# Reading a nanobody's interface with YgiN

The surface this nanobody covers is part helix and part strand, with a mix of greasy, polar and charged side chains. It belongs to the quinol monooxygenase YgiN from Bacillales.

Target sequence: MSKYSLLGKFTVQEGKRDTLTDILLKAAESMMNLDECQIYLVNISEVELNTVYVYEVWRDEEAHQASLTLEATQTLIKRAKPIITGMERICTLKTVGGKGV

Starting nanobody: QVQLVESGGGLVQPGGSLRLSCAASGFSISFLDMGWYRQAPGKQRELVARFYSDGSTDYADSVKGRFTISGDNAKNTVYLQMNSLKPEDTAVYYCNAESKYISSDGEDNDYWGQGTQVTVSS

Computed backbone of the complex, before any changes:
């Protein structure tokens, strides 16, 4: 059964990328106890100094949608919202297989 | 990037109540300023109520005291409780979402549902 994958992009206030990265890594830690989330990767760019990319793989789209309402997600949002200046879903994907999944 | 699905419209007698729901998908309503607008035939769309992402609310004068807008993060949904309905409330009600955070190249950052009909008549 294929999985639901997405790549998201956050832009952040100048000088706050490390702060956002730490917030997102705590969210990734909470995902270790959530079987519906297969992959949750926090990524930075050497070129785009005020962005963070998050790559996620979920069992299905409903699992990802439900994650938006989790208490851990709401805590993440509360901490991140003051320092983010934008966000975008770059793409959504149907993961058909591969190493790590 | 945000999709909105309204529900809860229908036919009701004057003095009755309805509860409209607007379920958001794609992003948490914590990043959205959401609201309800309505449009009667031959009239311009008018603001009914707004629920801002900081939890504050705003209402049109014509509905104050009768309508209540609220958000439920656990269901990613905004509600409009409509009490003491009058024939003048008859309209198509549209859910709207806007965000200063969500970027969309070449597109407005506001999103609309398809609307739900509310009819108040005896």

All structures and binding outcomes here come from computation, not experiment. Numbering runs sequentially along each chain, with no antibody scheme. Mutations are always in the nanobody, whose binding loops are CDR1, CDR2 and CDR3, and each variant is built on and compared with the best design so far.

## 1. Positions 27 and 101

Q: What happens with aspartate in place of Phe27 and leucine in place of Tyr101?

A: The variant ranks far worse and has no reliable pose. In the starting design, Phe27 in CDR1 rests against the target's Met87 and Arg89. Tyr101 in CDR3 lies against the target's Lys81, Ile84 and Met87, and pairs backbone to backbone with Met87. Removing both rings probably strips away much of the hydrophobic contact.

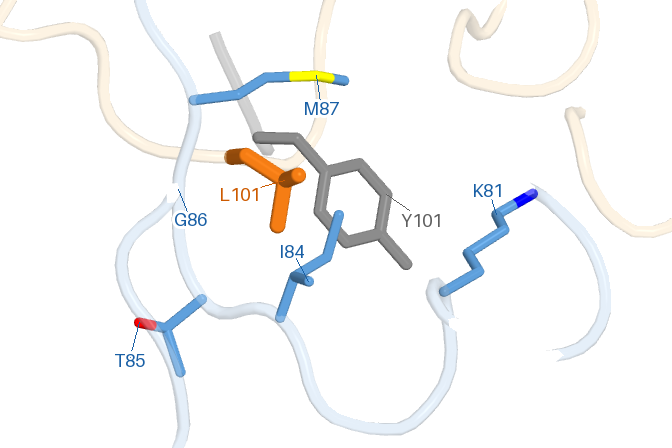
Leucine in place of Tyr101, overlaid on the earlier pose near Lys81, Ile84 and Met87, with the old side chain gray, the new one orange and target residues blue. Throughout, dashed lines are the polar contacts of just the one model drawn; only those that persist from model to model count as bonds in the text.

## 2. Positions 53 and 102

Q: How about valine in place of Ser53 and arginine in place of Ile102?

A: This pair ranks far worse, and its placement is uncertain. Ser53 in CDR2 only grazes the target's Lys81, while Ile102 leans on the target's Met87. Arginine may be a poor partner for that greasy methionine, though valine could share the blame.

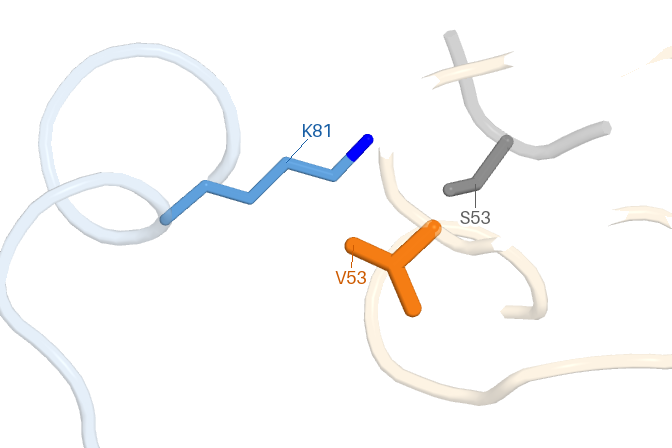
Valine in place of Ser53, beside the target's Lys81.

## 3. Positions 30 and 100

Q: What comes of proline in place of Ser30 and leucine in place of Lys100?

A: The result is a far worse rank, with no dependable structure. Ser30 hydrogen bonds through its backbone to the target's Lys81, and proline's ring could distort that part of CDR1. Lys100 in CDR3 hardly reaches the target's Thr85, so its contacts explain little.

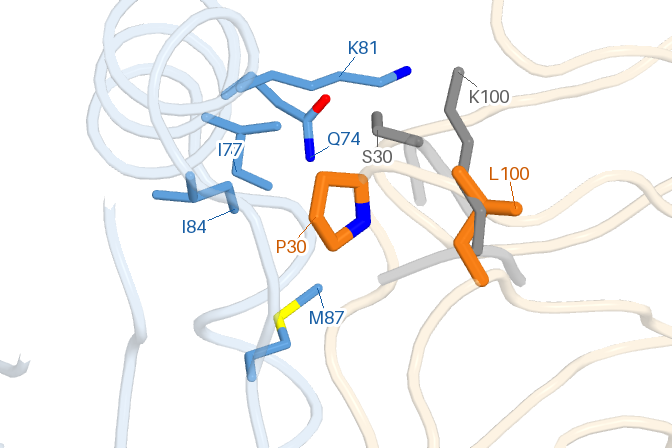
Proline in place of Ser30 and leucine in place of Lys100, overlaid on the earlier pose near the target's Ile77, Lys81 and Met87.

## 4. Positions 30, 101 and 107

Q: What about phenylalanine in place of both Ser30 and Tyr101, with aspartate in place of Glu107?

A: Together they rank far worse, and the pose is unresolved. Glu107 in CDR3 has no lasting target contact to lose. A bulky ring at 30 might crowd the target's helix, or the hydroxyl of Tyr101 might matter.

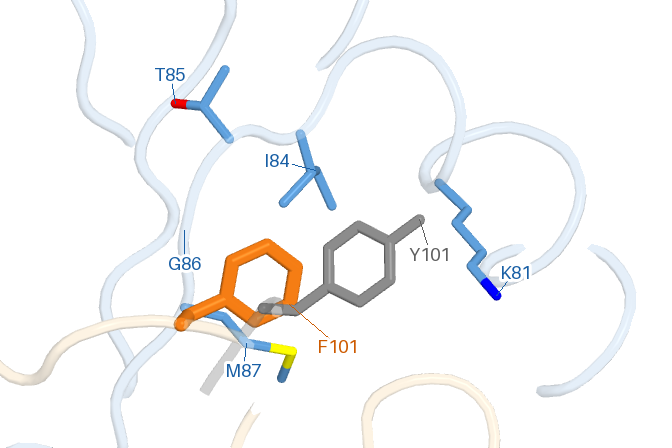
Phenylalanine in place of Tyr101, near the target's Lys81, Ile84 and Met87.

## 5. Positions 28, 101 and 102

Q: How does the design fare with threonine in place of Ser28, tryptophan in place of Tyr101 and valine in place of Ile102?

A: It ranks far worse, without a trustworthy pose. Ser28 in CDR1 only brushes the target's Leu68, Gln74 and Ile77. Each mutation keeps the general chemistry but alters shape, which suggests a close fit, perhaps where positions 101 and 102 meet the target's Met87.

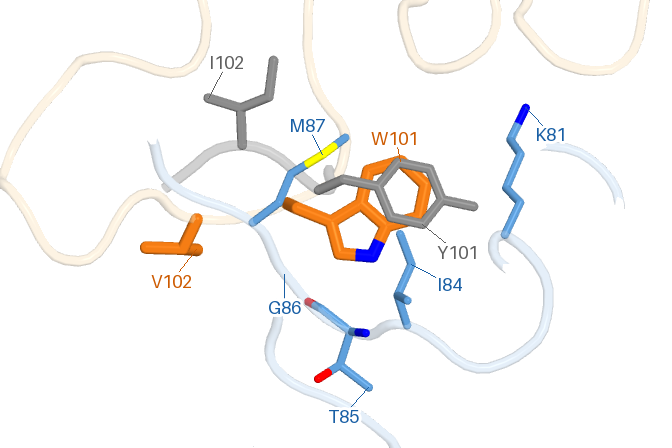
Tryptophan in place of Tyr101 and valine in place of Ile102, overlaid on the earlier pose near the target's Ile84 and Met87.

## 6. Positions 101 and 103

Q: What follows from phenylalanine in place of Tyr101 and aspartate in place of Ser103?

A: The variant ranks worse and cannot be placed with confidence. Both original residues pair with the backbone of the target's Met87. Aspartate may be repelled by the target's neighboring Glu88, although the missing tyrosine hydroxyl is also a suspect.

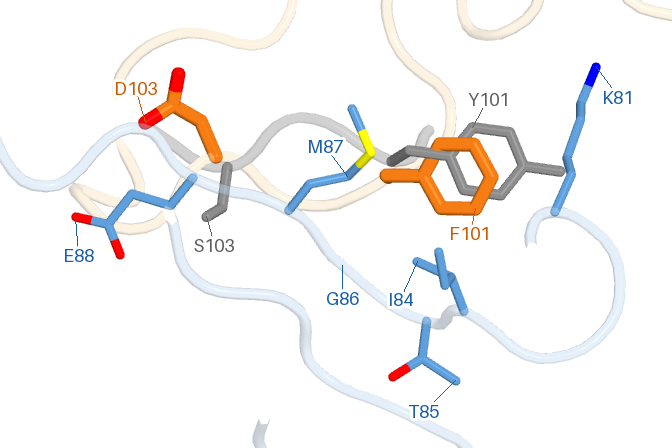
Phenylalanine in place of Tyr101 and aspartate in place of Ser103, near the target's Met87 and Glu88.

## 7. Positions 53 and 103

Q: What happens with aspartate in place of Ser53 and arginine in place of Ser103?

A: This variant ranks better and becomes the best design so far. Where serine only skimmed the target's Lys81, Asp53 forms a salt bridge and a backbone hydrogen bond with it. Arg103 keeps the backbone pairing with the target's Met87 and also rests against Gly86. Both charges plausibly suit their surroundings, but their effects cannot be separated.

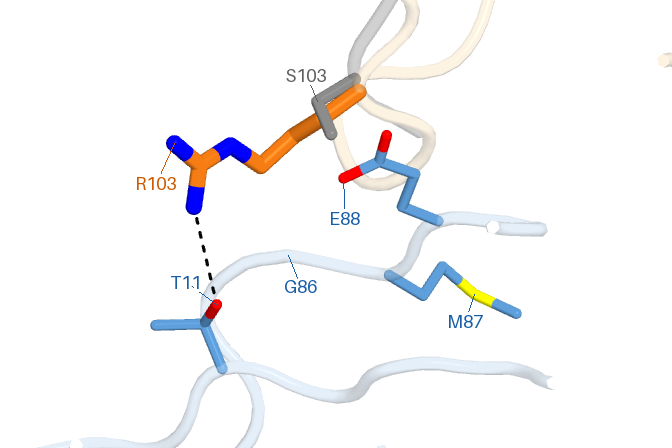
Arginine in place of Ser103, beside the target's Gly86, Met87 and Glu88.

## 8. Positions 30 and 31

Q: How about glycine in place of Ser30 and tryptophan in place of Phe31?

A: The pair ranks better, and both mutations are carried forward. Going in, Phe31 touches the target's Ile77, Ile84 and Met87. Trp31 adds Phe10 and Lys81, so the larger ring seems to fill this mostly hydrophobic patch more fully.

Gly30 gives up serine's hydrogen bond to the target's Gln74 but keeps the backbone bond to Lys81, and it may help the loop accommodate tryptophan. In CDR3, Ile102 regains contact with the target's Met87, while Arg103 slips off Gly86.

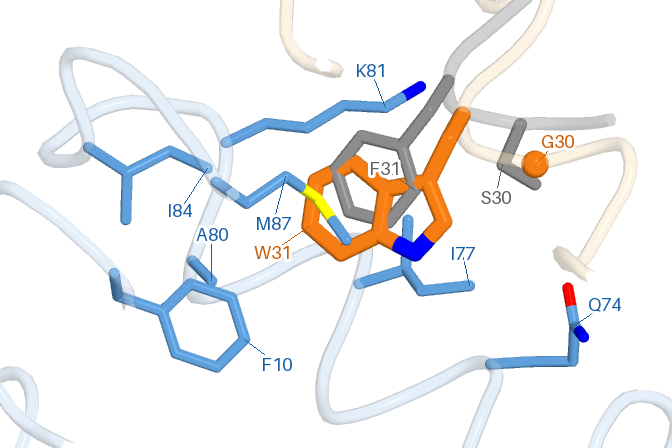
Tryptophan in place of Phe31 and glycine in place of Ser30, near the target's Phe10, Ile77, Lys81, Ile84 and Met87.

## 9. Positions 26 and 28

Q: What comes of asparagine in place of Gly26 and leucine in place of Ser28?

A: The rank is far worse, and no credible pose emerges. The backbone of Gly26 bonds to the target's Gln65 and Arg89, an arrangement that may depend on glycine's flexibility. Ser28 now hydrogen bonds to the target's Gln74, which a leucine side chain cannot do.

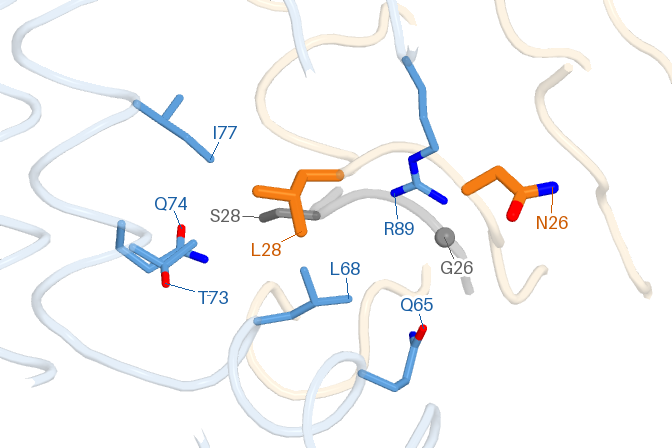
Leucine in place of Ser28 and asparagine in place of Gly26, near the target's Gln65, Gln74 and Arg89.

## 10. Positions 34, 105 and 108

Q: What about isoleucine in place of Met34, with arginine in place of both Asp105 and Asp108?

A: The trio ranks better and joins the best design so far. Asp105 in CDR3 sat near the target's Glu88, negative against negative. Arg105 removes that repulsion and bonds to Glu88 through its backbone. This is the likeliest explanation, though positions 34 and 108, which have no steady target contact before or after, could act indirectly.

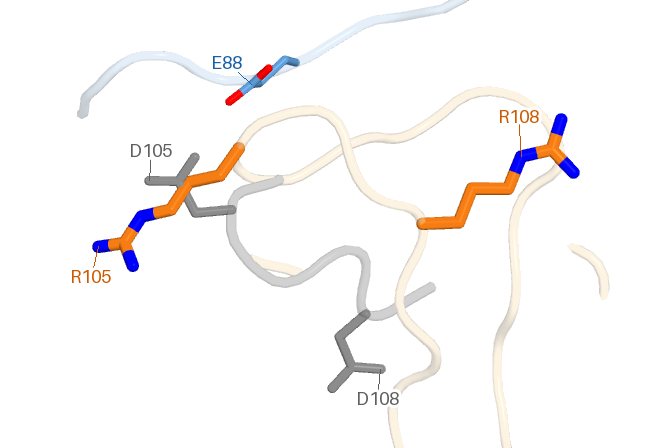
Arginine in place of Asp105 and Asp108, with the target's Glu88.

## 11. Positions 30 and 102

Q: How does the design fare with aspartate in place of Gly30 and glutamate in place of Ile102?

A: It ranks far worse. Asp30 keeps the backbone bond to the target's Lys81 but sets a charge against the hydrophobic Ile77, and Glu102 all but loses the target's Met87. The nanobody's Ser28 and Asn73 let go of Gln74, and its Asp53 no longer rests against Lys81. A new contact from framework Asn76 to the target's Thr69 evidently falls short of compensating.

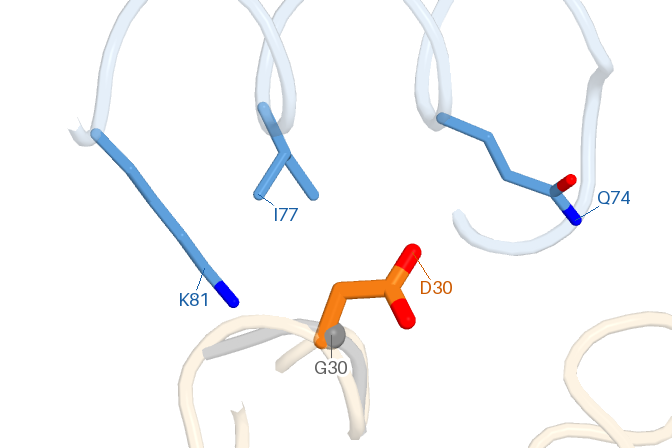
Aspartate in place of Gly30, near the target's Gln74, Ile77 and Lys81.

## 12. Positions 53, 102 and 106

Q: What follows from tyrosine in place of Asp53, phenylalanine in place of Ile102 and asparagine in place of Gly106?

A: This combination ranks far worse. Tyr53 still touches and bonds to the target's Lys81, but the salt bridge is gone. Phe102 scarcely reaches the target's Met87, so hydrophobicity alone seems insufficient there, and Asn106 loses glycine's faint contact with Glu88. The nanobody's Tyr101 shifts from Lys81 to Thr85 and Gly86, while its Ser28 and Arg105 lose their hydrogen bonds.

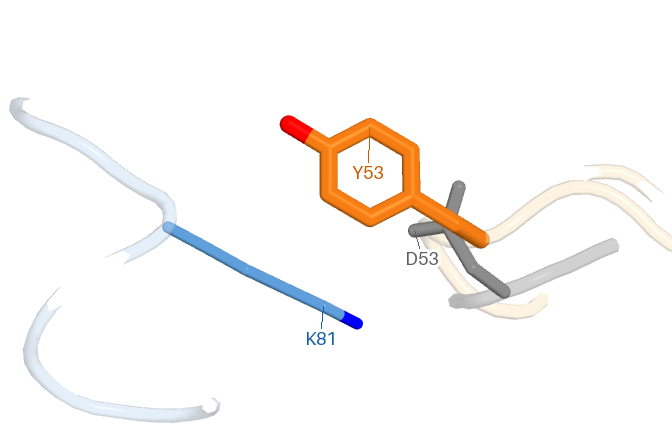
Tyrosine in place of Asp53, beside the target's Lys81.

## 13. Positions 27 and 104

Q: What happens with tyrosine in place of Phe27 and phenylalanine in place of Ser104?

A: The variant ranks about the same, so neither mutation is kept. Tyr27 lies against the target's Met87 and Arg89 just as phenylalanine does. Phe104 loses serine's marginal contact with the target's Glu88, and Arg105 loses its bond there. That hints that the charge at 105 matters more than the bond.

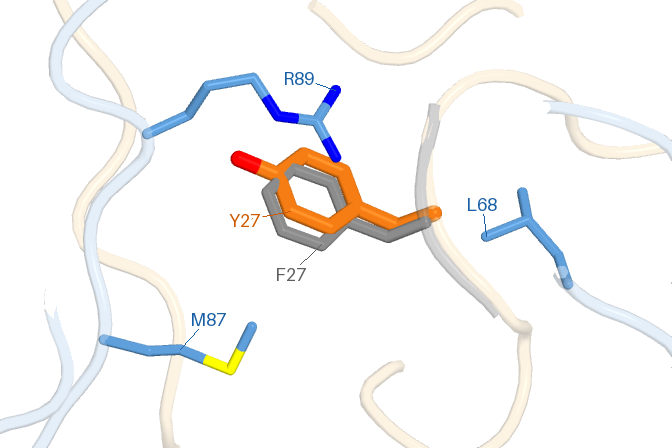
Tyrosine in place of Phe27, near the target's Leu68, Met87 and Arg89.

## 14. Positions 28 and 30

Q: How about leucine in place of Ser28 and aspartate in place of Gly30?

A: These two rank far worse. Leu28 trades the hydrogen bond to the target's Gln74 for contact with Leu68. Asp30 again presses on the target's Ile77 while holding Lys81. Although Arg103 regains the target's Gly86, the backbone bonds from the nanobody's Ala24 and Gly26 vanish, suggesting that the larger side chains displace the start of CDR1.

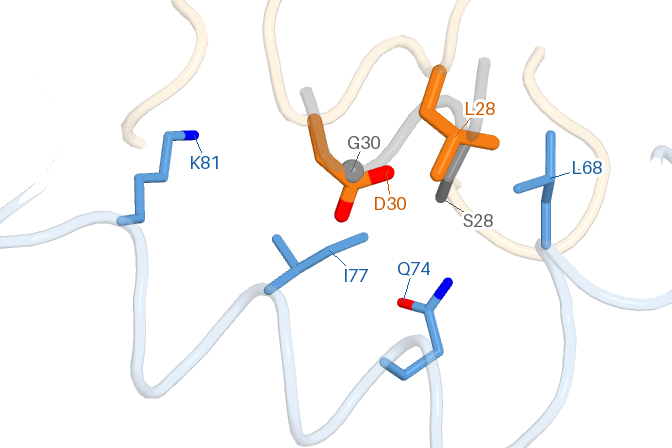
Leucine in place of Ser28 and aspartate in place of Gly30, near the target's Leu68, Gln74 and Ile77.

## 15. Positions 27 and 30

Q: What comes of serine in place of Phe27 and glutamate in place of Gly30?

A: The outcome is a far worse rank. Ser27 leaves the target's Met87 and Arg89 and only grazes Leu68. Glu30 keeps the bond to the target's Lys81 but, like aspartate, meets Ile77. The nanobody's Trp31 loses Phe10 and its Ser28 and Asn73 lose Gln74, while its Asn76 picks up Thr69. The loop appears to sit less snugly.

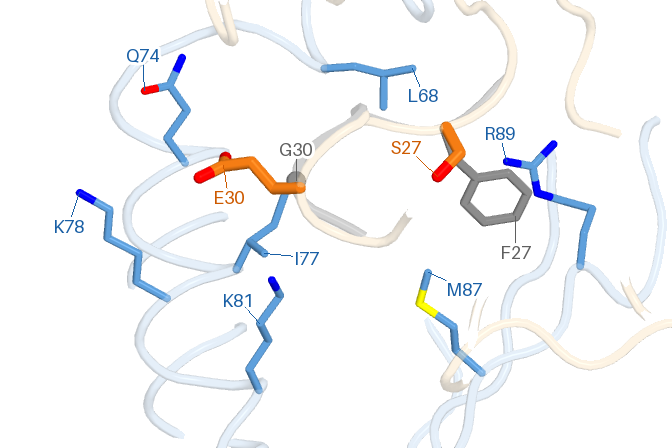
Glutamate in place of Gly30 and serine in place of Phe27, near the target's Leu68, Ile77, Met87 and Arg89.

## 16. Positions 28 and 31

Q: What about arginine in place of Ser28 and phenylalanine in place of Trp31?

A: The design ranks far worse, with no settled pose. Phenylalanine probably gives up tryptophan's reach to the target's Phe10. Earlier designs accommodate Phe31, however, so a long arginine replacing the small serine at the target's Gln74 may also be responsible.

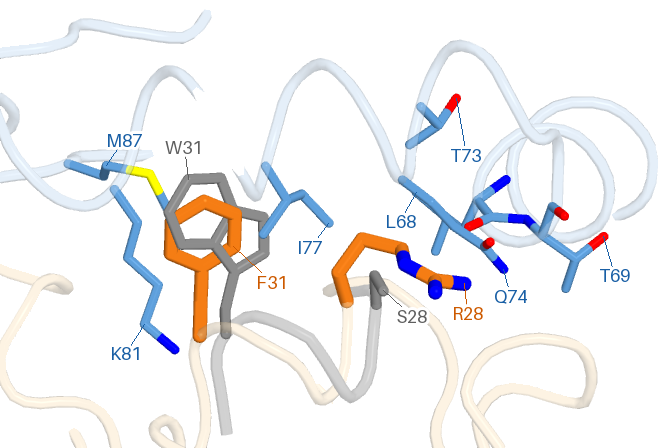
Phenylalanine in place of Trp31 and arginine in place of Ser28, near the target's Gln74, Ile77 and Met87.

## 17. Positions 26, 30 and 106

Q: What follows from proline in place of Gly26, aspartate in place of Gly30 and phenylalanine in place of Gly106?

A: The variant ranks far worse, and its pose is in doubt. Gly26 and Gly30 both bond to the target through their backbones, while Gly106 only skims the target's Glu88. Replacing all three may restrict the loop shapes those bonds need.

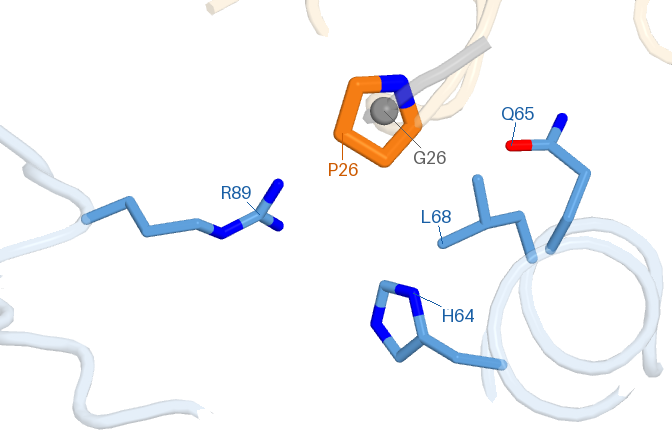
Proline in place of Gly26, overlaid on the earlier pose near the target's Gln65 and Arg89.

## What this target wants

The best design overall is variant 10, which includes the mutations from variants 7 and 8. It ranks far better than the start and has a confidently predicted interface.

Final sequence: QVQLVESGGGLVQPGGSLRLSCAASGFSIGWLDIGWYRQAPGKQRELVARFYDDGSTDYADSVKGRFTISGDNAKNTVYLQMNSLKPEDTAVYYCNAESKYIRSRGERNDYWGQGTQVTVSS

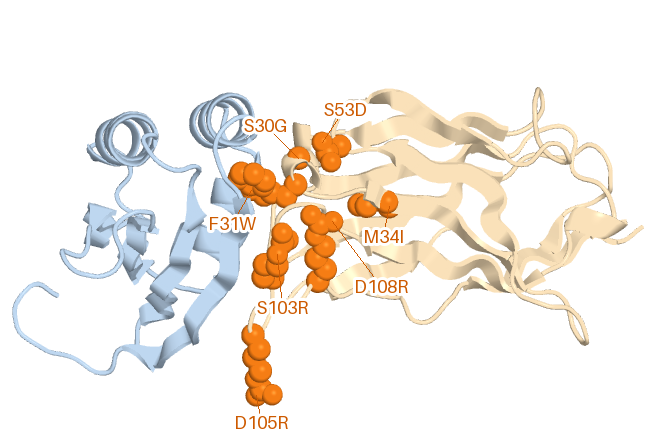
The whole final complex, with the target pale blue, the nanobody pale orange and side chains that differ from the start as orange spheres.

Every variant changes several residues, so preferences at single positions are inferences. The predictions favor a hydrophobic center around the target's Met87, made of phenylalanine or tyrosine at nanobody position 27, tryptophan at 31, tyrosine at 101 and isoleucine at 102. Positions 101 and 103 also pair with that methionine's backbone.

Around this center they favor complementary charges: aspartate at 53 for the target's Lys81, and arginines at 103 and 105 near its Glu88. CDR1 otherwise fares best with small residues, namely glycine at 26 and 30 for backbone bonds and serine at 28 for the target's Gln74.

The predictions argue against bulk, proline or acid at 30, acids near the target's Glu88, and losing the ring at 27. They also discourage replacing Gly26, Ser28, Tyr101 or Ile102, since every variant that does so ranks worse.